# Shaping a minibinder against ribonuclease VapC

The target is VapC from Actinomycetes, a ribonuclease of a family known from bacterial toxin–antitoxin systems. The site combines a hydrophobic surface of leucines, prolines and phenylalanines with an acidic rim and a polar segment near the N-terminus.

Target sequence, possibly a single domain: MSERRQCGLLDTCVVIDLPQIDPELLPFEVAVPSMVLAELSQGVAMAKDPVQMLARAQRLADVEAEFTALPFDREAARRFGTLIALTIQAKRDPRPRRMGLMIAATAAAHGLPLYTRNADDFIGLEQGIEVIAV

Starting binder, 89 residues: GEEERKKAFEFYLSALKKILKAYEEVLKEVDDEELKEDYEILKRAIKKFEKTEEPSEIALALAPIYFAGAMRAIKKNPKLREAYEKEIQ

Every structure and binding change here reflects a computed prediction of the interface, not a measurement.

The binder's helix 3 runs across target Leu18, Pro23 and Leu26, with its first turn against the target's stretch from Asp62 to Phe67. Binder helix 2 lies alongside, covering target Phe28 and Glu29. Each variant is built on the best design so far, the incumbent, and its mutations carry forward only if it takes over that role.

## The two helices and their charged edges

R44E+A70F reverses the charge of binder Arg44, which forms a salt bridge with target Glu29, and enlarges binder Ala70, which grazes target Phe28. Versus the starting design, this variant is predicted to bind far worse. It cannot be placed reliably on the target, so its contacts are unknown. Repulsion from Glu29 and crowding near Phe28 are both plausible causes.

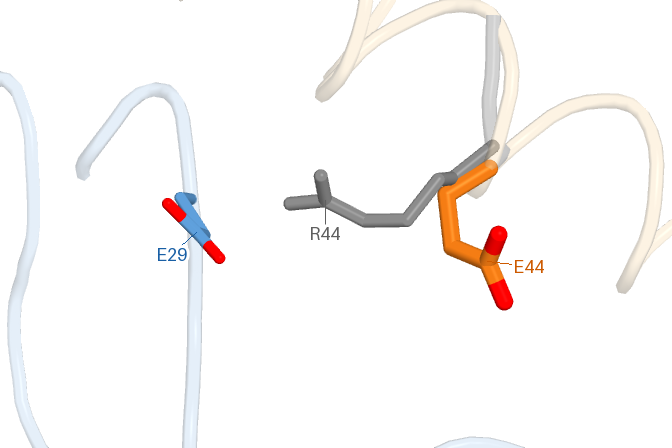
R44E beside target Glu29, with the old side chain gray, the new one orange and target residues blue, as in all close-ups. The close-ups each come from a single predicted structure, whose polar contacts are dashed; the description keeps to bonds found in a majority of the models.

I41L+I65S changes two binder isoleucines: Ile41 rests on target Phe28 and Glu29, and Ile65 on target Leu18, Pro23 and Leu26. The predicted interaction suffers badly, and no dependable arrangement emerges. Small, polar serine probably covers the hydrophobic surface poorly, although leucine's different branching may also contribute.

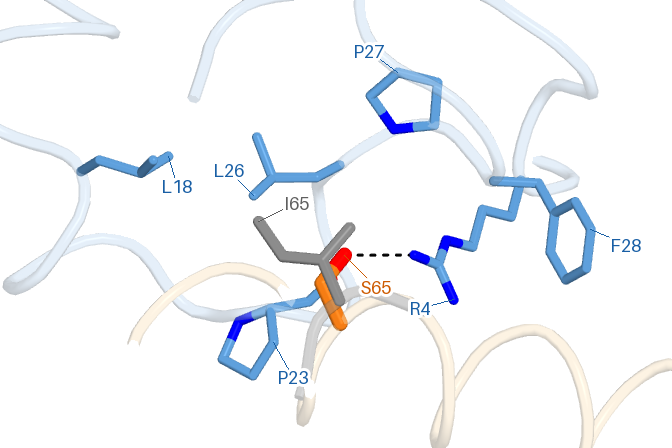
I65S with target Leu18, Pro23 and Leu26.

I58L moves a single methyl branch in binder Ile58, which nestles among target Asp62, Val63, Glu66 and Phe67. Upon this mutation, the complex is expected to form far less readily. Its geometry becomes uncertain. Since leucine and isoleucine have the same size and similar hydrophobicity, side-chain shape seems to matter here.

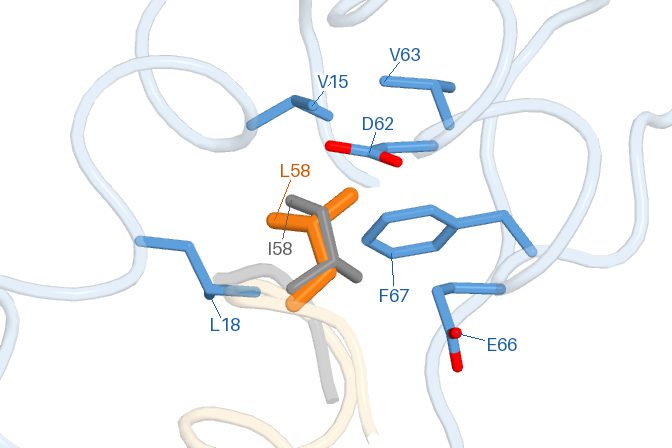
I58L among target Asp62, Val63, Glu66 and Phe67.

A73R lengthens binder Ala73, a helix 3 residue with no consistent target contact. The modelled complex is likely tighter than with the starting design, and this variant becomes the incumbent. Arg73 hydrogen-bonds to target Gln6, suggesting that a long polar side chain reaches a part of the site that alanine cannot.

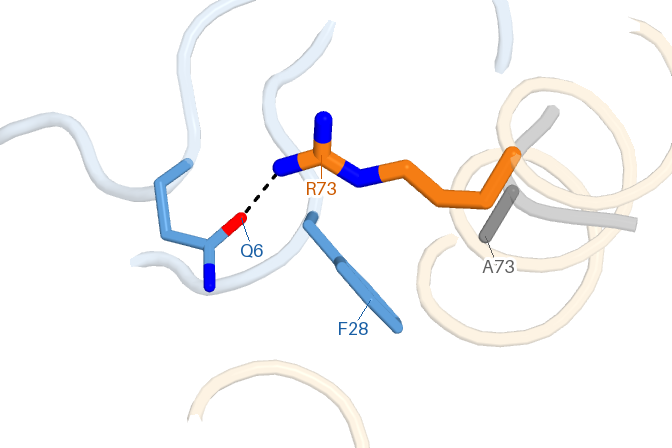
A73R near target Gln6 and Phe28.

E57R+R72I alters two binder charges. Glu57 brushes target Asp62, while Arg72 forms a salt bridge with target Glu24, hydrogen-bonds to the backbone of target Leu26 and lies against the like-charged target Arg4. So here's the deal with this variant: it is predicted to bind far worse. With no trustworthy complex to inspect, the effects of reversing one charge and removing the other cannot be separated.

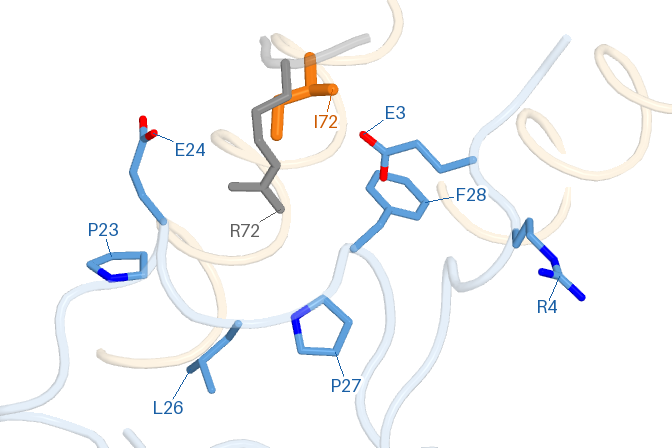
R72I with target Arg4, Glu24 and Leu26.

D38A+A68R replaces binder Asp38, which hydrogen-bonds to target Gln6 and touches Phe28, and binder Ala68, which sits against target Pro23 and Glu24. With both in place, the binder appears to underperform the incumbent by a wide margin in the prediction. It finds no convincing position. The lost hydrogen bond could be responsible, as could arginine's bulk at a close contact.

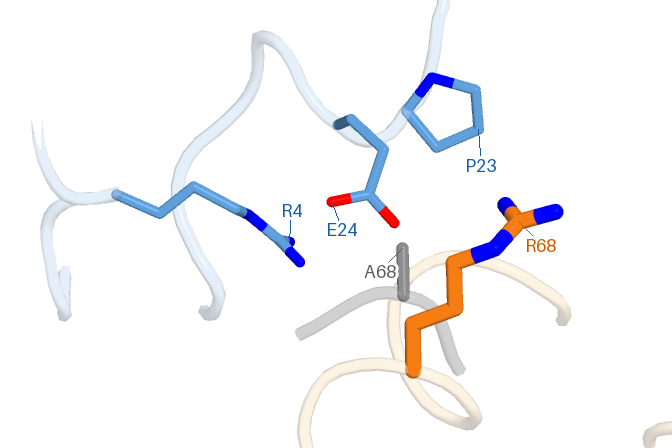
A68R near target Arg4, Pro23 and Glu24.

## From target Phe28 across to the acidic helix

I41V trims one carbon from binder Ile41, which in the incumbent touches target Gln6, Phe28 and Glu29. Versus the incumbent, it is predicted to bind about equally well, and it is not adopted. Val41 gives up Gln6 but keeps the other two contacts, so a smaller β-branched residue seems sufficient.

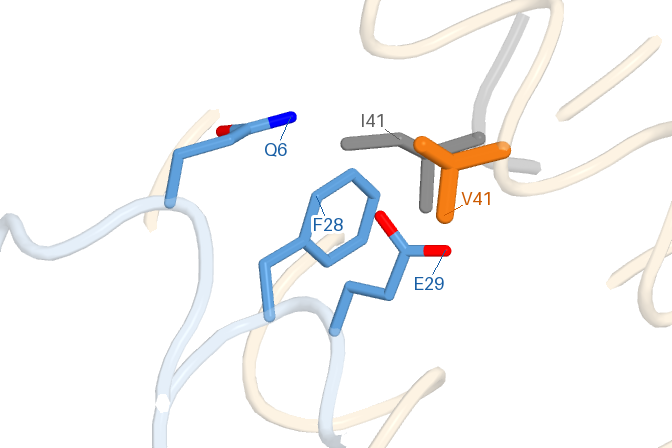
I41V beside target Gln6, Phe28 and Glu29.

R44E+I58L combines mutations at binder Arg44, the partner of target Glu29, and binder Ile58, seated against target Asp62, Val63, Glu66 and Phe67. The computed interaction suffers greatly. Glu44 has no stable partner, and binder Leu42 leaves target Phe28. Leu58 keeps isoleucine's contacts and adds target Leu18, yet I58L alone was already very costly. Touching more residues need not mean fitting better, and the broken salt bridge cannot take all the blame.

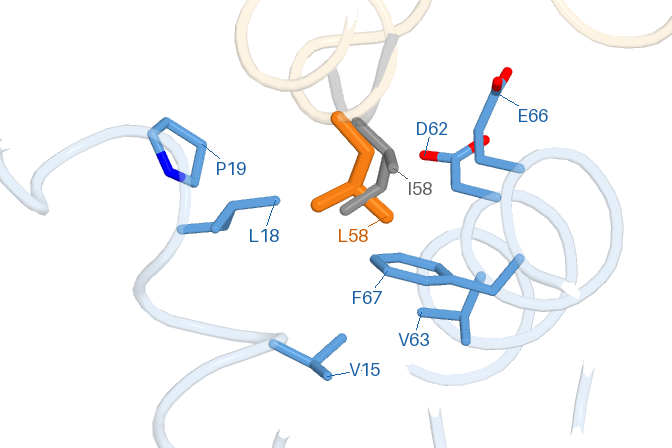
I58L with target Leu18, Asp62, Val63, Glu66 and Phe67.

I58A+R72Q shrinks binder Ile58 beside target Val63 and Phe67, and neutralizes binder Arg72, the partner of target Glu24. Upon these mutations, the complex is predicted to form much less readily. No reliable binding mode remains. Alanine probably leaves isoleucine's space unfilled, though the pair does not isolate that effect.

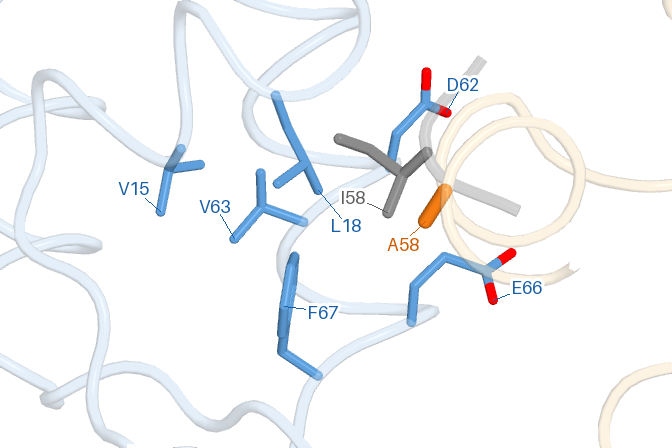
I58A, overlaid on the earlier design's pose, among target Asp62, Val63, Glu66 and Phe67.

L42I+K76D changes binder Leu42, which leans on target Phe28, and binder Lys76, which has no lasting target contact. The modelled complex is likely no different in strength, so the incumbent stays. Ile42 still meets Phe28 and Asp76 remains unengaged, which may explain the tolerance. Binder Lys48 loses a hydrogen bond to the backbone of target Ala65 without evident net cost.

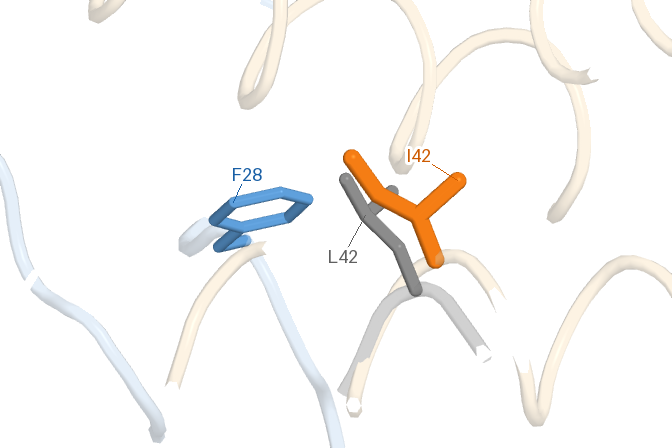
L42I beside target Phe28.

D38N+G69A removes the charge from binder Asp38, which contacts target Gln6 and Phe28, and adds a methyl group to binder Gly69, which just reaches the same ring. Here's the deal with this pair: predicted binding is far worse. The binder's placement is too uncertain to read contacts from. Either the lost charge or reduced clearance around Phe28 might be the cause.

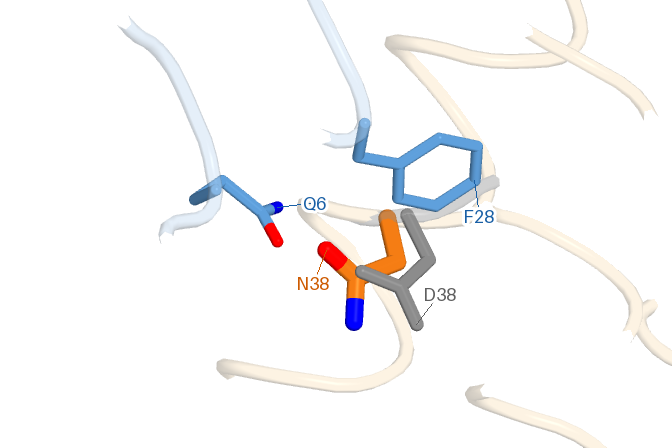
D38N, overlaid on the earlier design's pose, with target Gln6 and Phe28.

## The surface around target Leu18 and Pro23

I41Y+A61W puts aromatic rings at binder Ile41, next to target Gln6, Phe28 and Glu29, and at binder Ala61, against target Leu18 and Pro19. With these in place, the modelled binder falls far short of the incumbent. Tyr41 keeps Phe28 and Glu29 and hydrogen-bonds to the backbone of target Val30, while Trp61 retains alanine's neighbors. Binder Leu42 loses Phe28, hinting that the added bulk disturbs how the helices sit, but the contacts do not explain so large a drop.

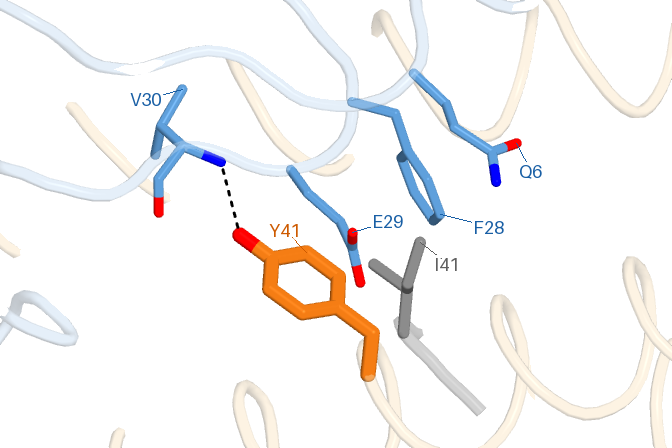
I41Y with target Gln6, Phe28, Glu29 and Val30.

P64I+I65V changes adjacent binder residues: Pro64 touches target Pro23, and Ile65 touches target Leu18, Pro23 and Leu26. Versus the incumbent, the variant is predicted to bind better, so both mutations join A73R.

Ile64 retains Pro23, while Val65 keeps Pro23 and Leu26. Nearby, binder Leu62 gains target Leu18 and Glu66, and binder Ala59 also meets Glu66. In exchange, binder Ser56 loses its hydrogen bond to Glu66 and binder Ile58 loses target Phe67. Proline lacks the backbone NH used in helical hydrogen bonding, so replacing it may let helix 3 settle differently. The smaller valine could contribute too.

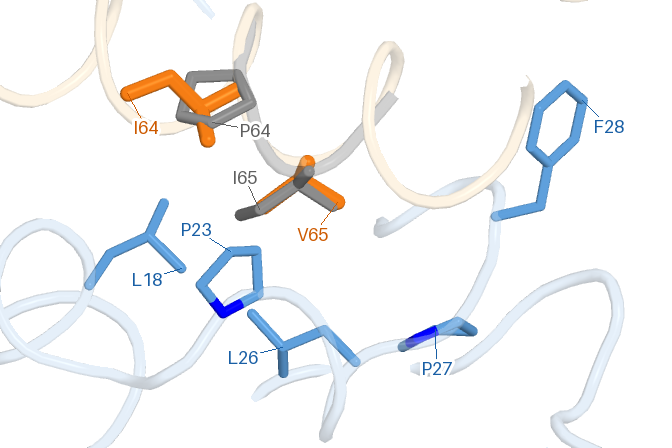
P64I+I65V against target Leu18, Pro23 and Leu26.

## Helix 3 and the target's loops

A59G+R73E removes the methyl group that binder Ala59 presents to target Glu66. It also reverses the charge of binder Arg73, which hydrogen-bonds to target Gln6, touches Phe28 and sits near target Arg4. The predicted interaction is essentially unaffected, and neither mutation is kept. Glu73 forms a salt bridge with Arg4, as binder Lys48 does with Glu66. Meanwhile, Gly59 only skims Glu66, and binder Ile58 and Leu62 lose some packing. These gains and losses may cancel.

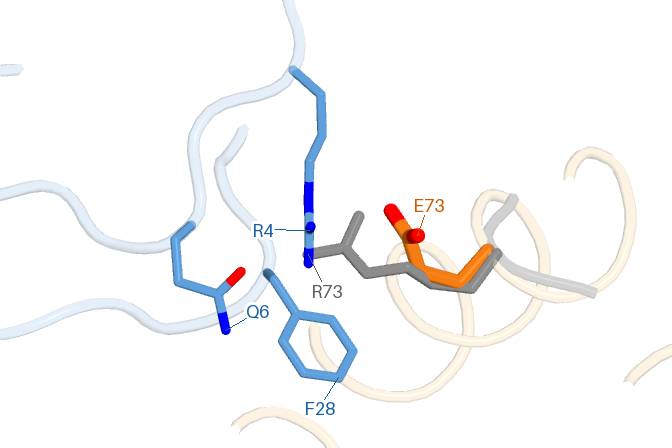
R73E near target Arg4, Gln6 and Phe28.

D38N+G69A returns on the current incumbent, where binder Asp38 still contacts target Gln6 and Phe28, and binder Gly69 lightly touches target Arg4 and Phe28. Upon these mutations, the complex is expected to form less readily. Asn38 preserves both contacts, and binder Ala69 and Tyr66 now rest on Phe28. However, binder Lys48 loses its packing against target Glu66, and binder Ile58 loses target Val63. The added methyl group may shift the binder, although the lost charge remains another explanation.

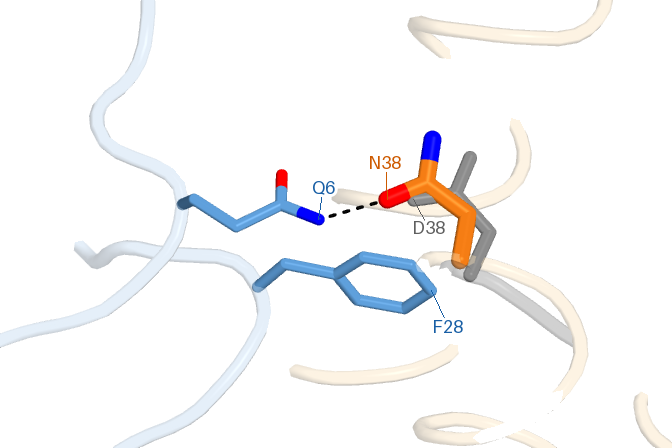
D38N beside target Gln6 and Phe28.

A70M extends binder Ala70, which is only just within reach of target Phe28. The predicted complex is likely looser than the incumbent's. Binder Met70 and Tyr66 both engage the ring, but binder Asp38 and Leu42 lose it. Extra bulk on helix 3 seems to take Phe28 away from helix 2, so the new hydrophobic contacts come at the expense of existing ones.

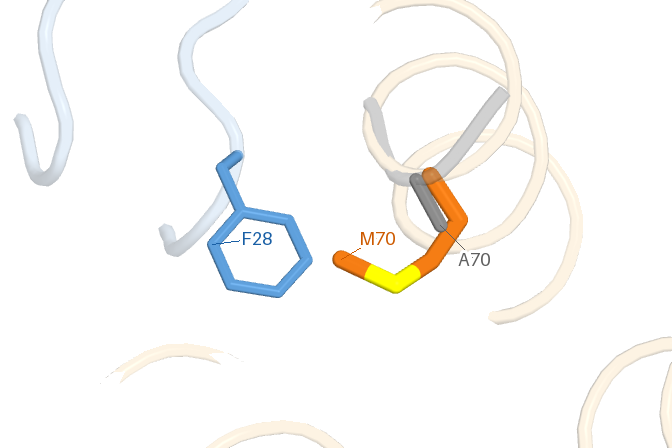
A70M beside target Phe28.

S56N+V65A changes binder Ser56, a loop residue against target Asp62, and binder Val65, which covers target Pro23 and Leu26. The deal here is weaker predicted binding. Asn56 touches both target Asp62 and Glu66, but Ala65 scarcely reaches valine's partners. Reduced hydrophobic coverage is a reasonable inference, consistent with the variant containing I65S, though neither tests position 65 alone.

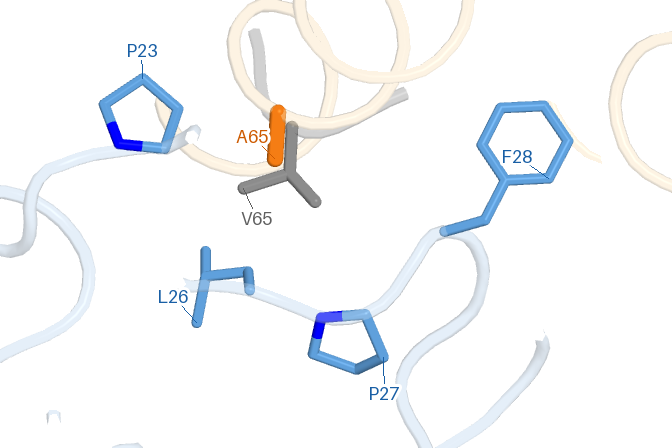
V65A with target Pro23, Leu26, Pro27 and Phe28.

## The rim at target Arg4, Glu24 and Glu66

I41V+R72N shortens binder Ile41, against target Gln6, Phe28 and Glu29, and replaces binder Arg72, which pairs with target Glu24 but also lies against target Arg4. With both in place, the binder is predicted to outbind the incumbent, and both carry forward.

Val41 keeps Phe28 and Glu29. Asn72 gives up the salt bridge and merely brushes Arg4, and binder Arg73 no longer sits close to that positive charge either. Relief of repulsion may outweigh the lost bridge. I41V alone was neutral on an earlier incumbent, which points toward R72N without proving it. Removing the charge is no guarantee, since the variants with isoleucine or glutamine here fared far worse, each alongside another mutation.

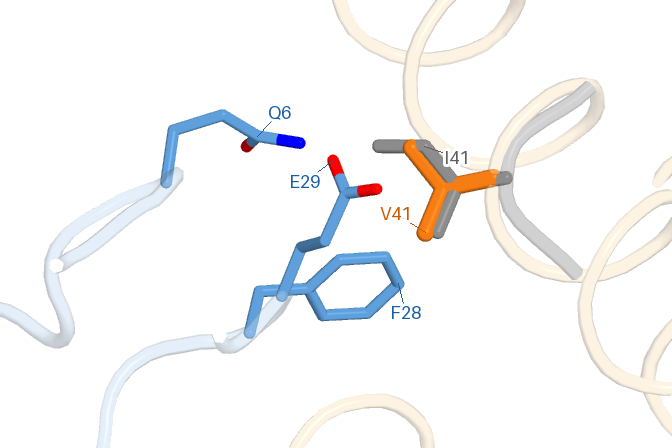
I41V with target Gln6, Phe28 and Glu29.

K48Q+A70M neutralizes binder Lys48, which lies along target Glu66 and hydrogen-bonds to its backbone, and enlarges binder Ala70 at the edge of target Phe28. Versus the incumbent, the variant is predicted to bind far worse. No credible bound arrangement emerges. Methionine was unfavorable by itself earlier, and losing lysine beside an acidic surface may compound the problem.

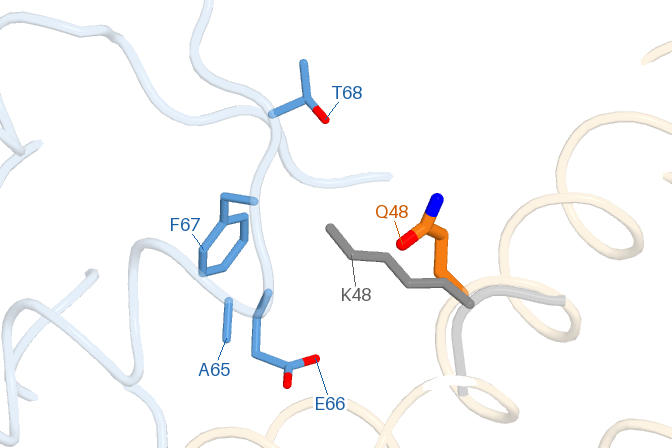
K48Q, overlaid on the earlier design's pose, near target Ala65, Glu66 and Phe67.

## The whole interface

The best design carries I41V+P64I+I65V+R72N+A73R. It is predicted to bind far better than the starting design, and its interface is modelled with confidence.

Final binder sequence: GEEERKKAFEFYLSALKKILKAYEEVLKEVDDEELKEDYEVLKRAIKKFEKTEEPSEIALALAIVYFAGAMNRIKKNPKLREAYEKEIQ

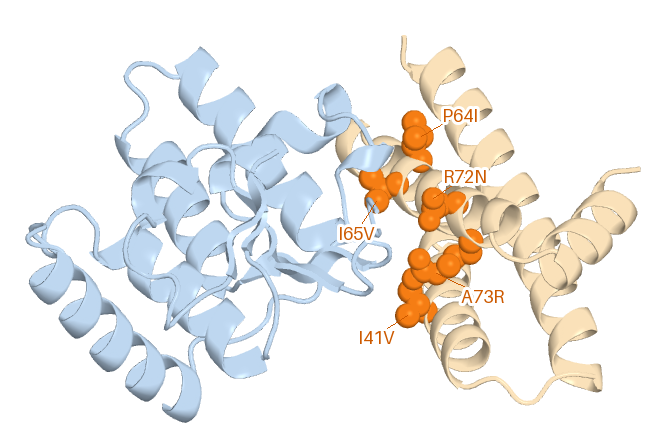
The final complex, with the target pale blue, the binder pale orange and side chains that differ from the start as orange spheres.

The predictions favor medium-sized, β-branched hydrophobic residues along binder helix 3. Ile58 sits against target Val63 and Glu66, where even leucine is a poor substitute. Ile64 and Val65, favored as a pair, cover target Pro23, with valine also reaching Leu26. Binder Ala61, Leu62 and Ala68 complete this face. On helix 2, aliphatic residues suit target Phe28: valine or isoleucine at binder position 41, and leucine or isoleucine at 42.

Around that center, the favored design keeps binder Asp38 at target Gln6, binder Arg44 at target Glu29 and binder Lys48 at target Glu66, though none was mutated alone. Near the target's N-terminal segment, the predictions favor a long polar residue at binder position 73 and, in company with Val41, a neutral asparagine at 72.

They argue against reshaping binder Ile58 or enlarging binder Ala70. On the less direct evidence of paired mutations, they also discourage shrinking binder position 65 below valine, placing bulky residues at 41, 61 or 68, and putting an acid opposite target Glu29. Small residues at binder positions 69 and 70 are preferred, probably because they leave target Phe28 room to rest against helix 2.